Mutating a nanobody against a Leptospiraceae DUF1987 protein

The target, a DUF1987 domain-containing protein from a Leptospiraceae bacterium, or possibly one domain of it: MNRLHIERTEYTPLVDFNRETLSLVLAGDSYPENTFEFYAPVLGYIEDLLRSDIKGTIQFQFRLNYYNSSTSKILFDLFDLLDEARTRGKAVHIDWLYDERNEVMREAGAEFIQEFPNLQLRLSTFEKDDPAS

The starting nanobody: QVQLQESGGGLVQAGGSLRLSCAASGSTSGIYYIGWYRQAPGKEREQVAGIYPIGITDYADSVKGRFTISRDNDTVYLQMNSLKPEDTAVYYCAAKVFLGDSFLRTSDYWGQGTQVTVSS

Predicted starting complex, target first:
């Protein structure tokens, strides 16, 4: 599969898949004008990645500063896809990274842990060099 | 429902070129991927090339550098250069589609295929 790379904008996050590290990053802000139009190719690519023959653990990193309610629905769908993939035996690790001063994003991550306990989603603060900063 | 119509197949000599077209119609808003697949007699169907709406492409190793996939709205093209006899197959266009407003359900839609024959 080719690299996925969508540059960050004021309204949409960075989306990047690094084939060497098997890292998929969502970073920045998310309140697109048309949420389905932006996220359909992203979620389609991720679905194909999760069904691929790639050996090794796929690392998902969420480094969001802000997102709206329509993006929240996308994230629930994405975590459902990840949960299903783990049930099939796909190796995925999921990190929710937040700025230590961003209590809203910390609480959002905590809610996703409660909603998806089998994902073993981890919370941590991100470092100053991360793309979301 | 999505309908796919392939065109551009035919007979060509080795070293020649063909351009296949796949026109999508119907409920196309949920399409997240259109790909070309091929099946030679006695062989399994294999992925040749595909494209996501945002321009991300992939290719089978056997066609890299010779085939180019591109998209113009709801039409996807496969430019096939430096054709070899082993490229002889029926070429199918297929679309992967999200059903409804959720990313949890998908379906695949297939065209009827177009024959490509490469003579030596």
């Amino acid at each position: 599969m080719n690299r996925l790379h969508i540059e960050r904008t004021e309204y949409t996050p960075l989306v990047d898949f690094n084939r060497e590290t098997l890292s998929l990053v969502l970073a920045g802000d998310s309140y697109p004008e048309n949420t389905f139009e932006f996220y359909a190719p992203v979620l389609g690519y991720i679905e194909d990645l999760l069904r691929s023959d790639i050996k090794g653990t796929i690392q998902f990193q969420f480094r969001l500063n802000y997102y709206n309610s329509s993006t929240s629905k996308i994230l629930f769908d994405l975590f459902d896809l990840l949960d299903e993939a783990r049930t099939r035996g796909k190796a995925v690790h999921i990190d929710w990274l937040y700025d230590e001063r961003n209590e809203v994003m910390r609480e959002a991550g905590a809610e996703f842990i409660q909603e998806f306990p089998n994902l073993q989603l981890r919370l941590s603060t991100f470092e100053k060099d991360d793309p979301a900063s | 429902q999505v309908q796919l119509q392939e065109s551009g197949g035919g007979l060509v000599q080795a070293g020649g070129s063909l351009r296949l077209s796949c026109a999508a119609s119907g409920s196309t808003s949920g399409i997240y991927y259109i790909g070309w697949y091929r099946q030679a007699p006695g062989k399994e169907r294999e992925q040749v090339a595909g494209i996501y709406p945002i321009g991300i492409t992939d290719y089978a190793d056997s066609v890299k550098g010779r085939f180019t996939i591109s998209r113009d709205n709801d039409t996807v093209y496969l430019q096939m250069n430096s054709l070899k006899p082993e490229d002889t197959a029926v070429y199918y266009c297929a679309a992967k589609v999200f059903l409804g407003d959720s990313f949890l359900r998908t379906s695949d839609y297939w065209g009827q295929g177009t024959q490509v024959t490469v003579s030596s």

The site is a helical face of the target, with hydrophobic residues such as Phe36, Leu43 and Leu81 and acidic ones such as Glu47, Asp48 and Asp77, bordered by the N-terminus and a strand carrying Leu4 and Ile6. All structures and outcomes here are computed predictions, and no binding was measured. Numbering is sequential along each chain, with no antibody scheme. Each variant is compared with the template, the best design so far, which changes only where stated.

The first variant combines Phe98Leu and Gly100Arg in CDR3. Phe98 rests against target Ala40, Leu43 and Gly44, while Gly100 grazes target Phe36. Is the pair predicted to improve binding, or is it a liability?

Result: Neither; it is about neutral. Leu98 contacts target Phe36, Ala40 and Leu43, and Arg100 forms a salt bridge with target Asp77. However, binder Phe103 loses those same hydrophobic partners, so gains and losses may cancel.

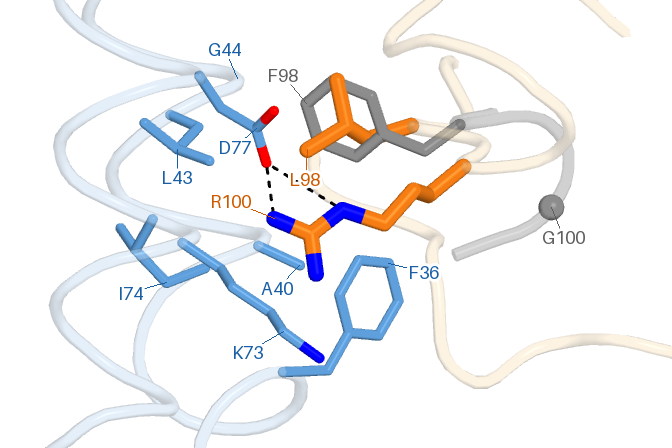
Phe98Leu and Gly100Arg near target Phe36, Ala40, Leu43 and Asp77, with old side chains gray, new ones orange and target residues blue. These views use one predicted model apiece and draw its polar contacts as dashes; only those that persist from model to model count as bonds in the text.

Next come Phe98Gln, Ser102His and Phe103Ser. Ser102 only brushes target Asp77, but Phe103 nestles among target Phe36, Tyr39, Ala40, Leu43, Ile74 and Asp77, with a backbone hydrogen bond to Asp77. Should these mutations be a help, a hindrance or neither?

Result: A large predicted hindrance, with no reliable placement of the nanobody. Making both phenylalanines polar probably strips away hydrophobic packing, although no single mutation can be blamed.

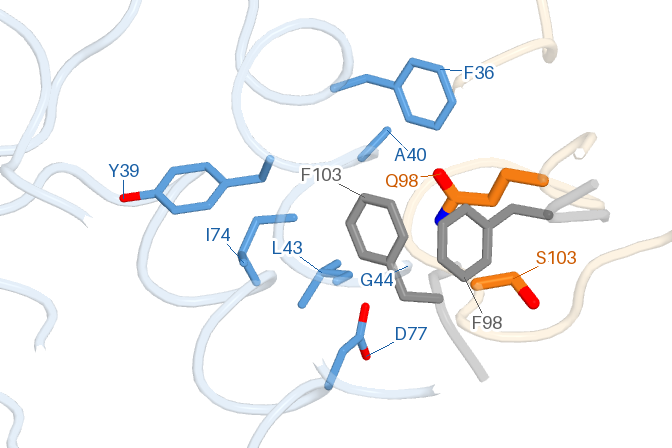
Phe103Ser and Phe98Gln beside target Phe36, Tyr39, Ala40, Leu43 and Ile74.

Phe98Pro and Phe103Thr replace the same two rings, which share target Ala40 and Leu43. Should this variant bind worse than the template?

Result: Yes, far worse in the prediction, and its position is uncertain. Both replacements are too small to cover the same surface, and proline may also distort CDR3.

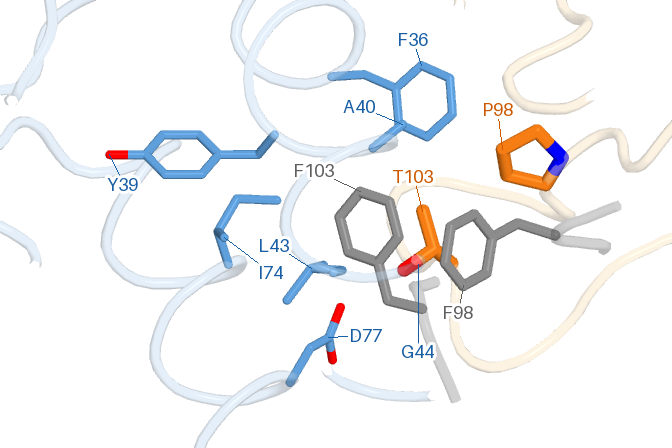
Phe103Thr and Phe98Pro with target Phe36, Ala40, Leu43, Gly44 and Ile74.

Phe98Ser removes the ring lying over target Ala40, Leu43 and Gly44, and Ser102Val changes the serine at the edge of target Asp77. Is predicted binding impaired?

Result: Yes, severely, and no dependable complex emerges even though binder Phe103 remains. Lost hydrophobic bulk at 98 is a plausible cause, but the branched valine could contribute.

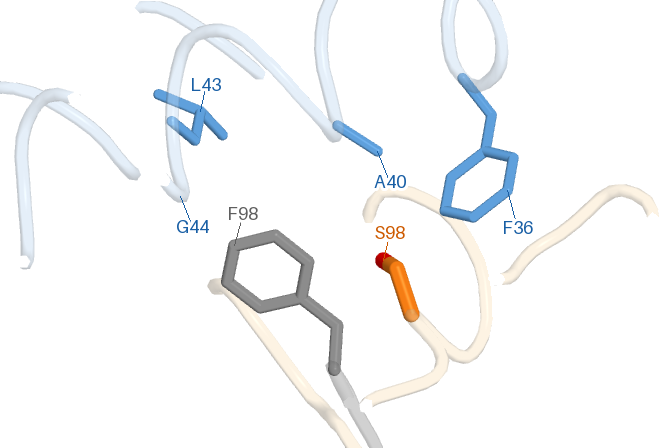
Phe98Ser opposite target Phe36, Ala40, Leu43 and Gly44.

Ser29Met and Tyr32Asp in CDR1 accompany Leu104Pro in CDR3. Ser29 skims target Phe36, Tyr32 lies on target Gly44, and Leu104 leans on target Asp77, Asp80 and Leu81. Does the set improve modelled binding, or is it a liability?

Result: It is a major liability, leaving the binding mode unresolved. Aspartate brings negative charge toward an acidic helix, and proline removes leucine's reach while constraining the backbone. Either could matter, and the methionine's effect is unknown.

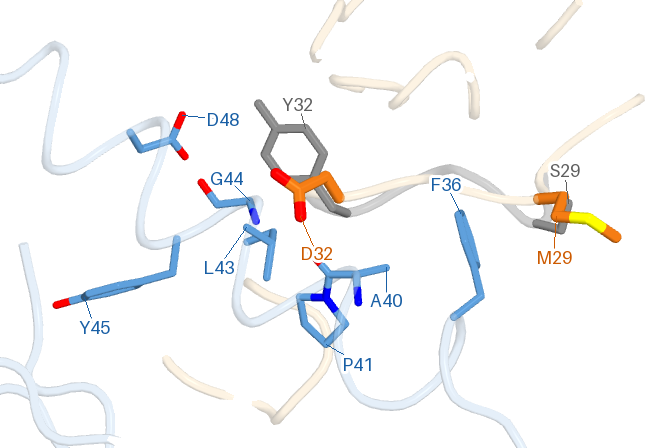
Tyr32Asp and Ser29Met, overlaid on the template's pose, near target Phe36, Gly44 and Asp48.

Arg105Lys changes a CDR3 residue with no consistent target contact. What is the verdict: a help, a hindrance or neither?

Result: Neither, really, as predicted binding stays about level. Lysine keeps the positive charge and likewise finds no lasting partner in this template.

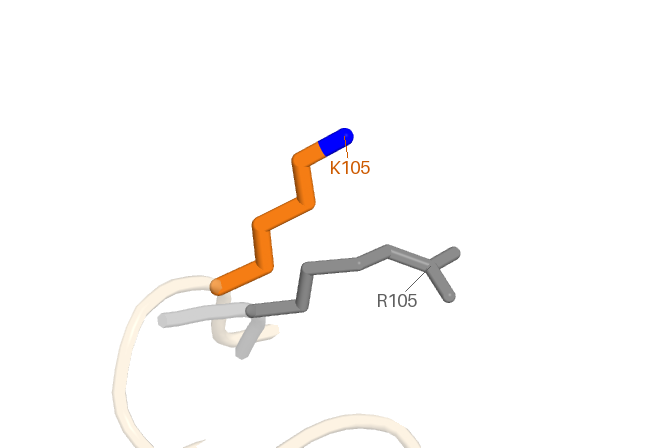
Arg105Lys, with no target residue close enough to draw.

Ser102Asn lengthens the polar side chain that brushes target Asp77. Is this variant expected to bind worse than the template?

Result: No, about the same. Asn102 only grazes target Lys73 and Asp77, which suggests a peripheral position with room for either small polar residue.

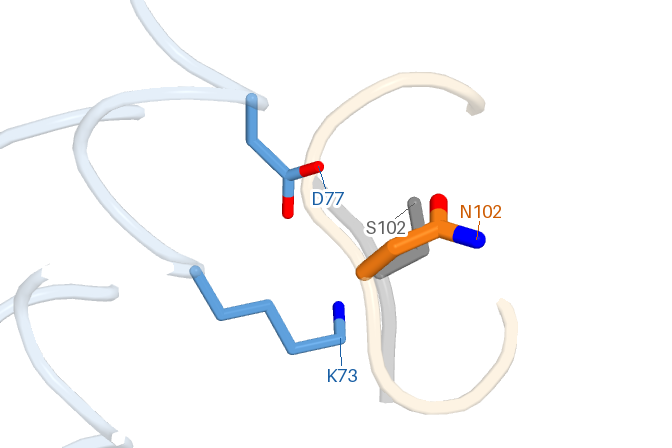
Ser102Asn next to target Lys73 and Asp77.

Lys96Tyr replaces the CDR3 lysine that forms a salt bridge with target Asp48. Is binding impaired in the model?

Result: Yes, greatly, and the nanobody cannot be placed with confidence. Tyrosine can donate a hydrogen bond but has no positive charge to pair with the carboxylate, and its ring may fit poorly.

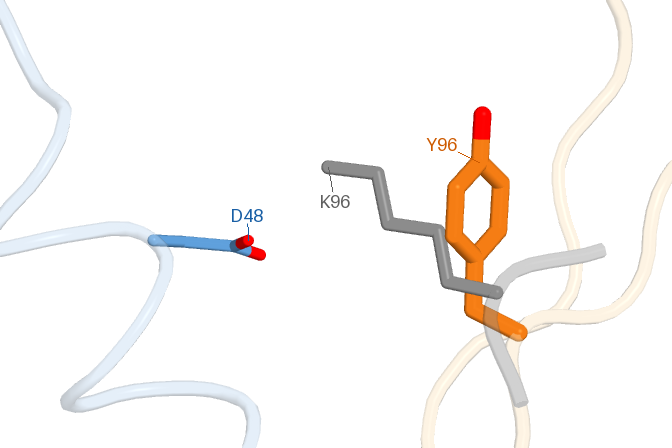
Lys96Tyr facing target Asp48.

Phe103Ile alters the residue tucked among target Phe36, Tyr39, Ala40, Leu43, Ile74 and Asp77. Should it improve binding, or is it a liability?

Result: It is a serious predicted liability, with no trustworthy arrangement of the complex. Hydrophobicity alone seems insufficient here: the shorter, branched isoleucine probably cannot fill the space as a flat ring does.

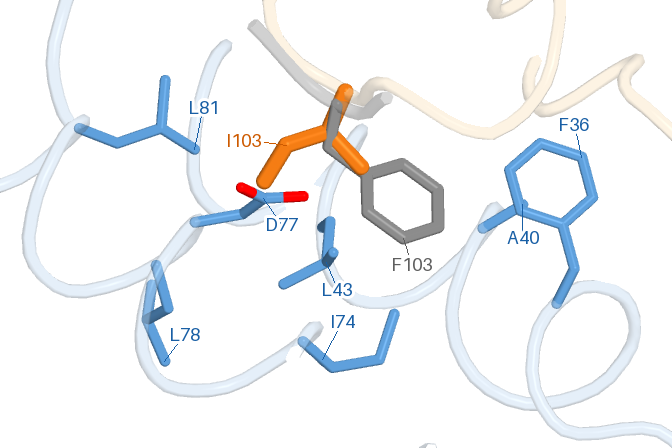
Phe103Ile among target Phe36, Leu43, Ile74, Asp77 and Leu81.

Pro53Gly changes a CDR2 residue in glancing contact with target Pro41. Is it likely to be a help, a hindrance or neither?

Result: A help to predicted binding, and this variant becomes the template. Gly53 has the same faint contact, so the interface does not explain the gain. A freer backbone may let CDR2 settle more comfortably.

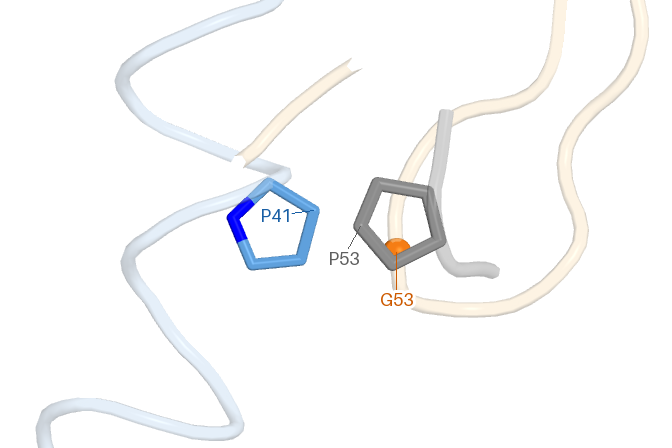
Pro53Gly beside target Pro41.

Lys96Ala shortens the side chain paired with target Asp48 to a methyl group. Should this variant bind worse than the new template?

Result: Yes, the model rates it far worse. Ala96 makes no lasting contact, binder Thr57 loses its backbone hydrogen bond to target Asn2, and binder Leu104 leaves target Asp77. Since small and large uncharged residues both fare badly at 96, the missing charge is the likeliest cause.

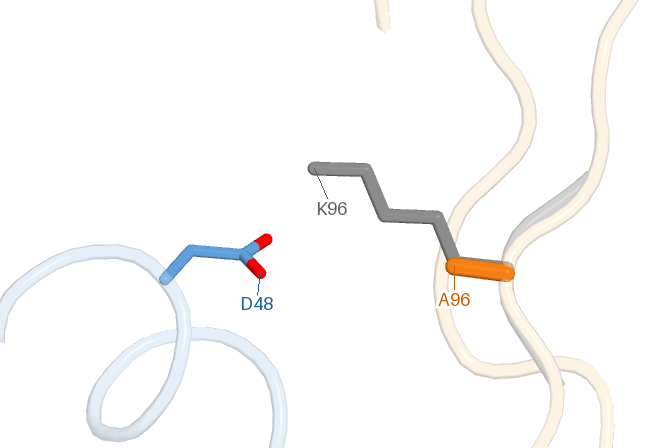
Lys96Ala opposite target Asp48.

Gly55Asp in CDR2 joins Lys96Arg and Arg105Lys. Of the old residues, only Lys96 has a regular partner, target Asp48. Is predicted binding impaired?

Result: Not at all; it is enhanced, and all three mutations enter the template. Arg96 keeps the salt bridge and also packs against Asp48, while Asp55 and Lys105 have no stable contacts. CDR2 shifts: Tyr52 gains target Met1 and Gly44, and Asp58 gains Met1, while Ile54 leaves target Ile6 and Pro41 and Thr57 loses its bond to Asn2. Arginine's broad charged group suits a carboxylate, but the credit belongs to the combination.

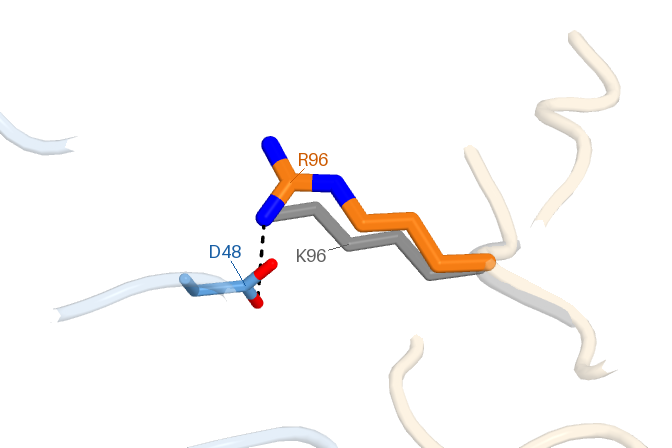
Lys96Arg with target Asp48.

Thr106Pro changes a CDR3 residue that does not regularly meet the target. Does it improve modelled binding, or is it a liability?

Result: It is a liability, and the variant ranks below the template. Pro106 just reaches target Glu47, while binder Tyr52 loses target Met1. Such small contact changes offer little explanation.

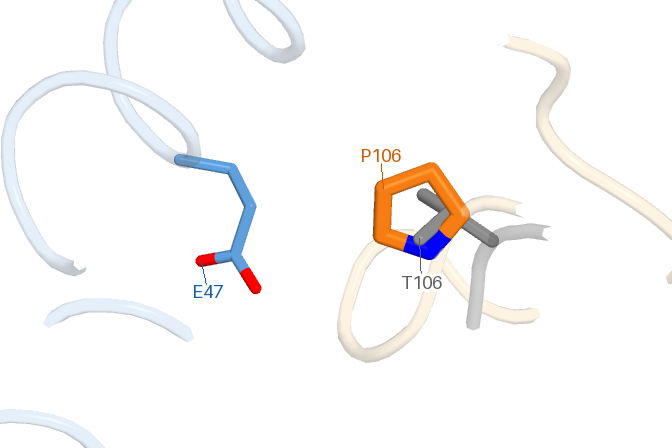
Thr106Pro near target Glu47.

Thr106Pro now comes with Asp108Glu, also in CDR3. Neither old residue has a consistent target contact. What is the verdict on the pair: a help, a hindrance or neither?

Result: A predicted help, and both mutations join the template. Pro106 now packs against target Glu47. Binder Tyr32 gains target Asp48, Phe103 trades target Ala40 for Leu81, and Leu104 reaches target Glu84, while Tyr52 and Asp58 lose target Met1. Glu108 makes the difference when Pro106 is present, yet has no lasting target contact, so it may act through loop shape. It is not tried alone.

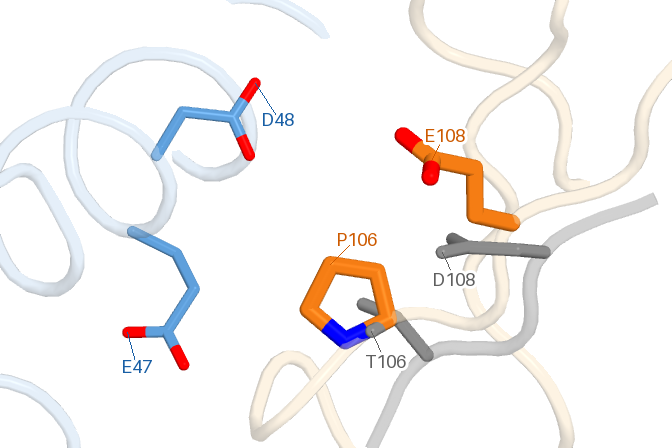
Thr106Pro and Asp108Glu with target Glu47 and Asp48.

Another variant carries Ile56Thr, Tyr59His and Arg96Tyr. In the template, Ile56 rests on target Leu4 and Ile6, the Tyr59 backbone hydrogen-bonds to target Asn2, and Arg96 pairs with target Asp48. Is it expected to bind worse than the template?

Result: Yes, much worse, with no convincing docked position. The earlier Lys96Tyr variant suggests that losing the salt bridge could suffice. Threonine also offers the strand less hydrophobic surface, but the CDR2 mutations cannot be judged separately.

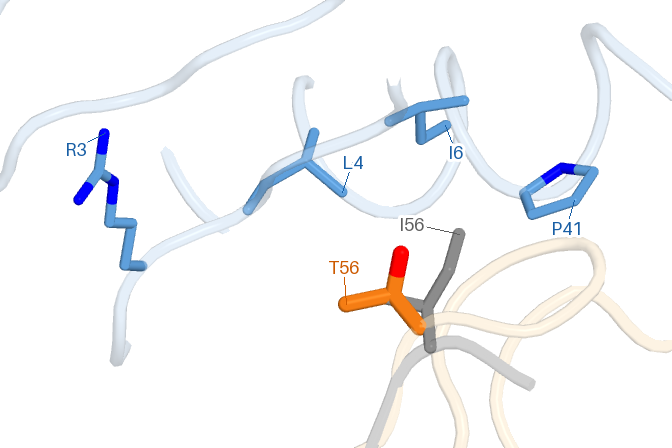
Ile56Thr, overlaid on the template's pose, beside target Leu4, Ile6 and Pro41.

Asp55Gly and Lys105Arg restore two starting residues. Asp55 has no regular partner, while Lys105 now lies against target Arg51 and makes a backbone hydrogen bond to target Glu47. Is binding impaired in the prediction?

Result: Yes, heavily. Arg105 forms a salt bridge with target Glu84 in place of lysine's contacts. Binder Ile56 loses target Ile6, Asp58 loses its hydrogen bond to target Asn2, and Phe103 moves from target Leu81 back to Ala40, although Ile54 regains target Pro41. The new salt bridge does not rescue the variant. The lysine and arginine swap was neutral earlier, so either its surroundings now matter or Asp55 contributes indirectly.

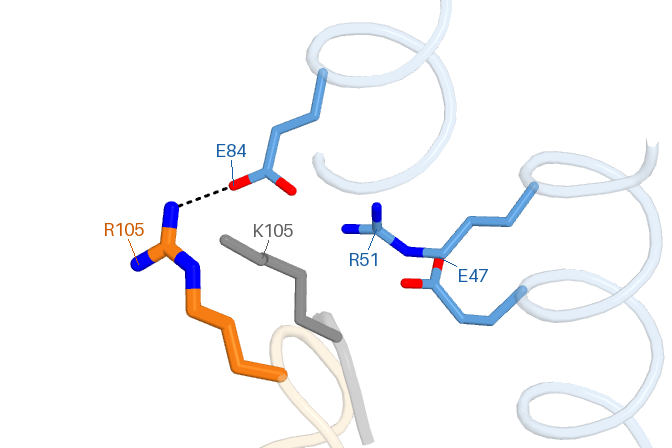
Lys105Arg with target Glu47, Arg51 and Glu84.

Tyr32Asp appears on its own. Tyr32 now covers target Gly44 and Asp48 and hydrogen-bonds to Asp48. Should the mutation improve binding, or is it a liability?

Result: It is a large predicted liability, and the complex becomes uncertain. Glycine leaves a flat spot on the helix that suits a ring. Aspartate probably forfeits that packing while repelling target Asp48.

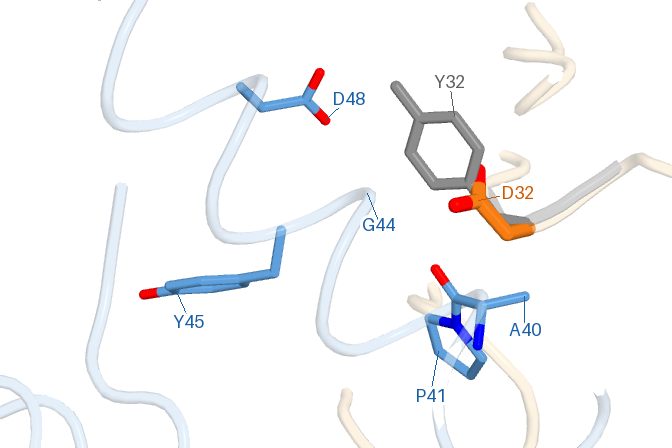
Tyr32Asp, overlaid on the template's pose, near target Gly44, Tyr45 and Asp48.

Gly30Asn adds a side chain at a CDR1 position with no persistent target contact. Is it a help, a hindrance or neither?

Result: Neither; modelled binding is about unchanged. Asn30 merely skims target Phe36, apparently too lightly to matter.

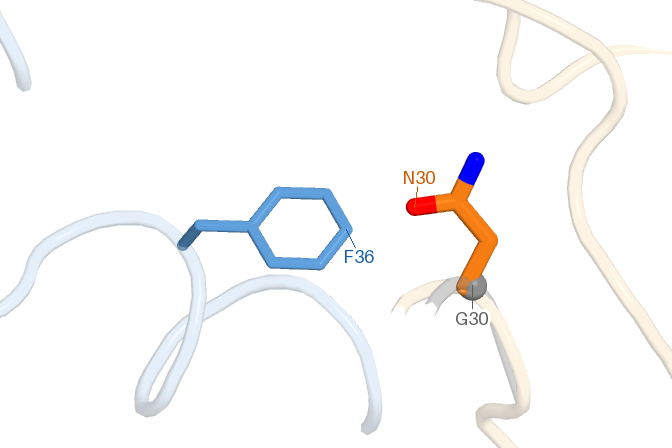
Gly30Asn beside target Phe36.

The best design overall carries Pro53Gly, Gly55Asp, Lys96Arg, Arg105Lys, Thr106Pro and Asp108Glu. It is predicted to bind far better than the starting nanobody, with a confidently modelled interface.

Its sequence: QVQLQESGGGLVQAGGSLRLSCAASGSTSGIYYIGWYRQAPGKEREQVAGIYGIDITDYADSVKGRFTISRDNDTVYLQMNSLKPEDTAVYYCAARVFLGDSFLKPSEYWGQGTQVTVSS

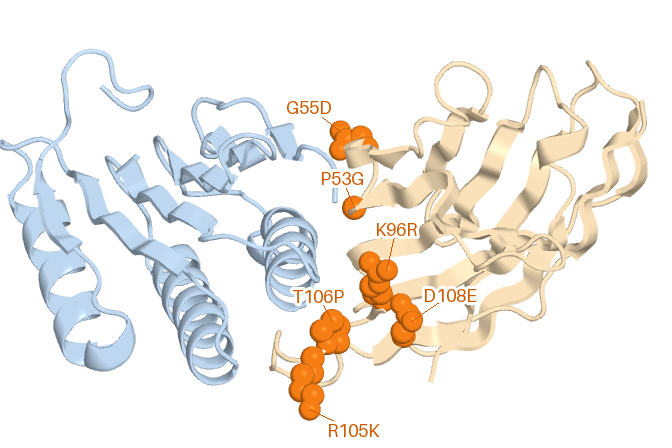
The final complex, with the target pale blue, the binder pale orange and side chains that differ from the start shown as orange spheres.

The predictions favor a binder that surrounds target Asp48 with a positive side chain at 96, arginine or lysine, and hydrogen-bonding tyrosines at 32 and 52. They also favor covering the hydrophobic helical face, with Phe103 against target Phe36, Leu43 and Leu81, and Phe98 over target Ala40 and Gly44. Leucine is tolerated at 98, at least alongside Arg100.

At the edges of the best model, binder Leu104 meets target Leu81 and Glu84, Ile56 covers target Leu4 and Ile6, and Asp58 and the Tyr59 backbone hydrogen-bond to target Asn2. The predictions prefer glycine to proline at binder 53, and favor keeping Asp55 with Lys105 and Pro106 with Glu108, a setting in which residues 105 and 106 engage target Glu47. They argue against an uncharged residue at 96, aspartate at 32, isoleucine at 103, Pro106 without Glu108, and combinations that put small or polar residues at 98 or 103.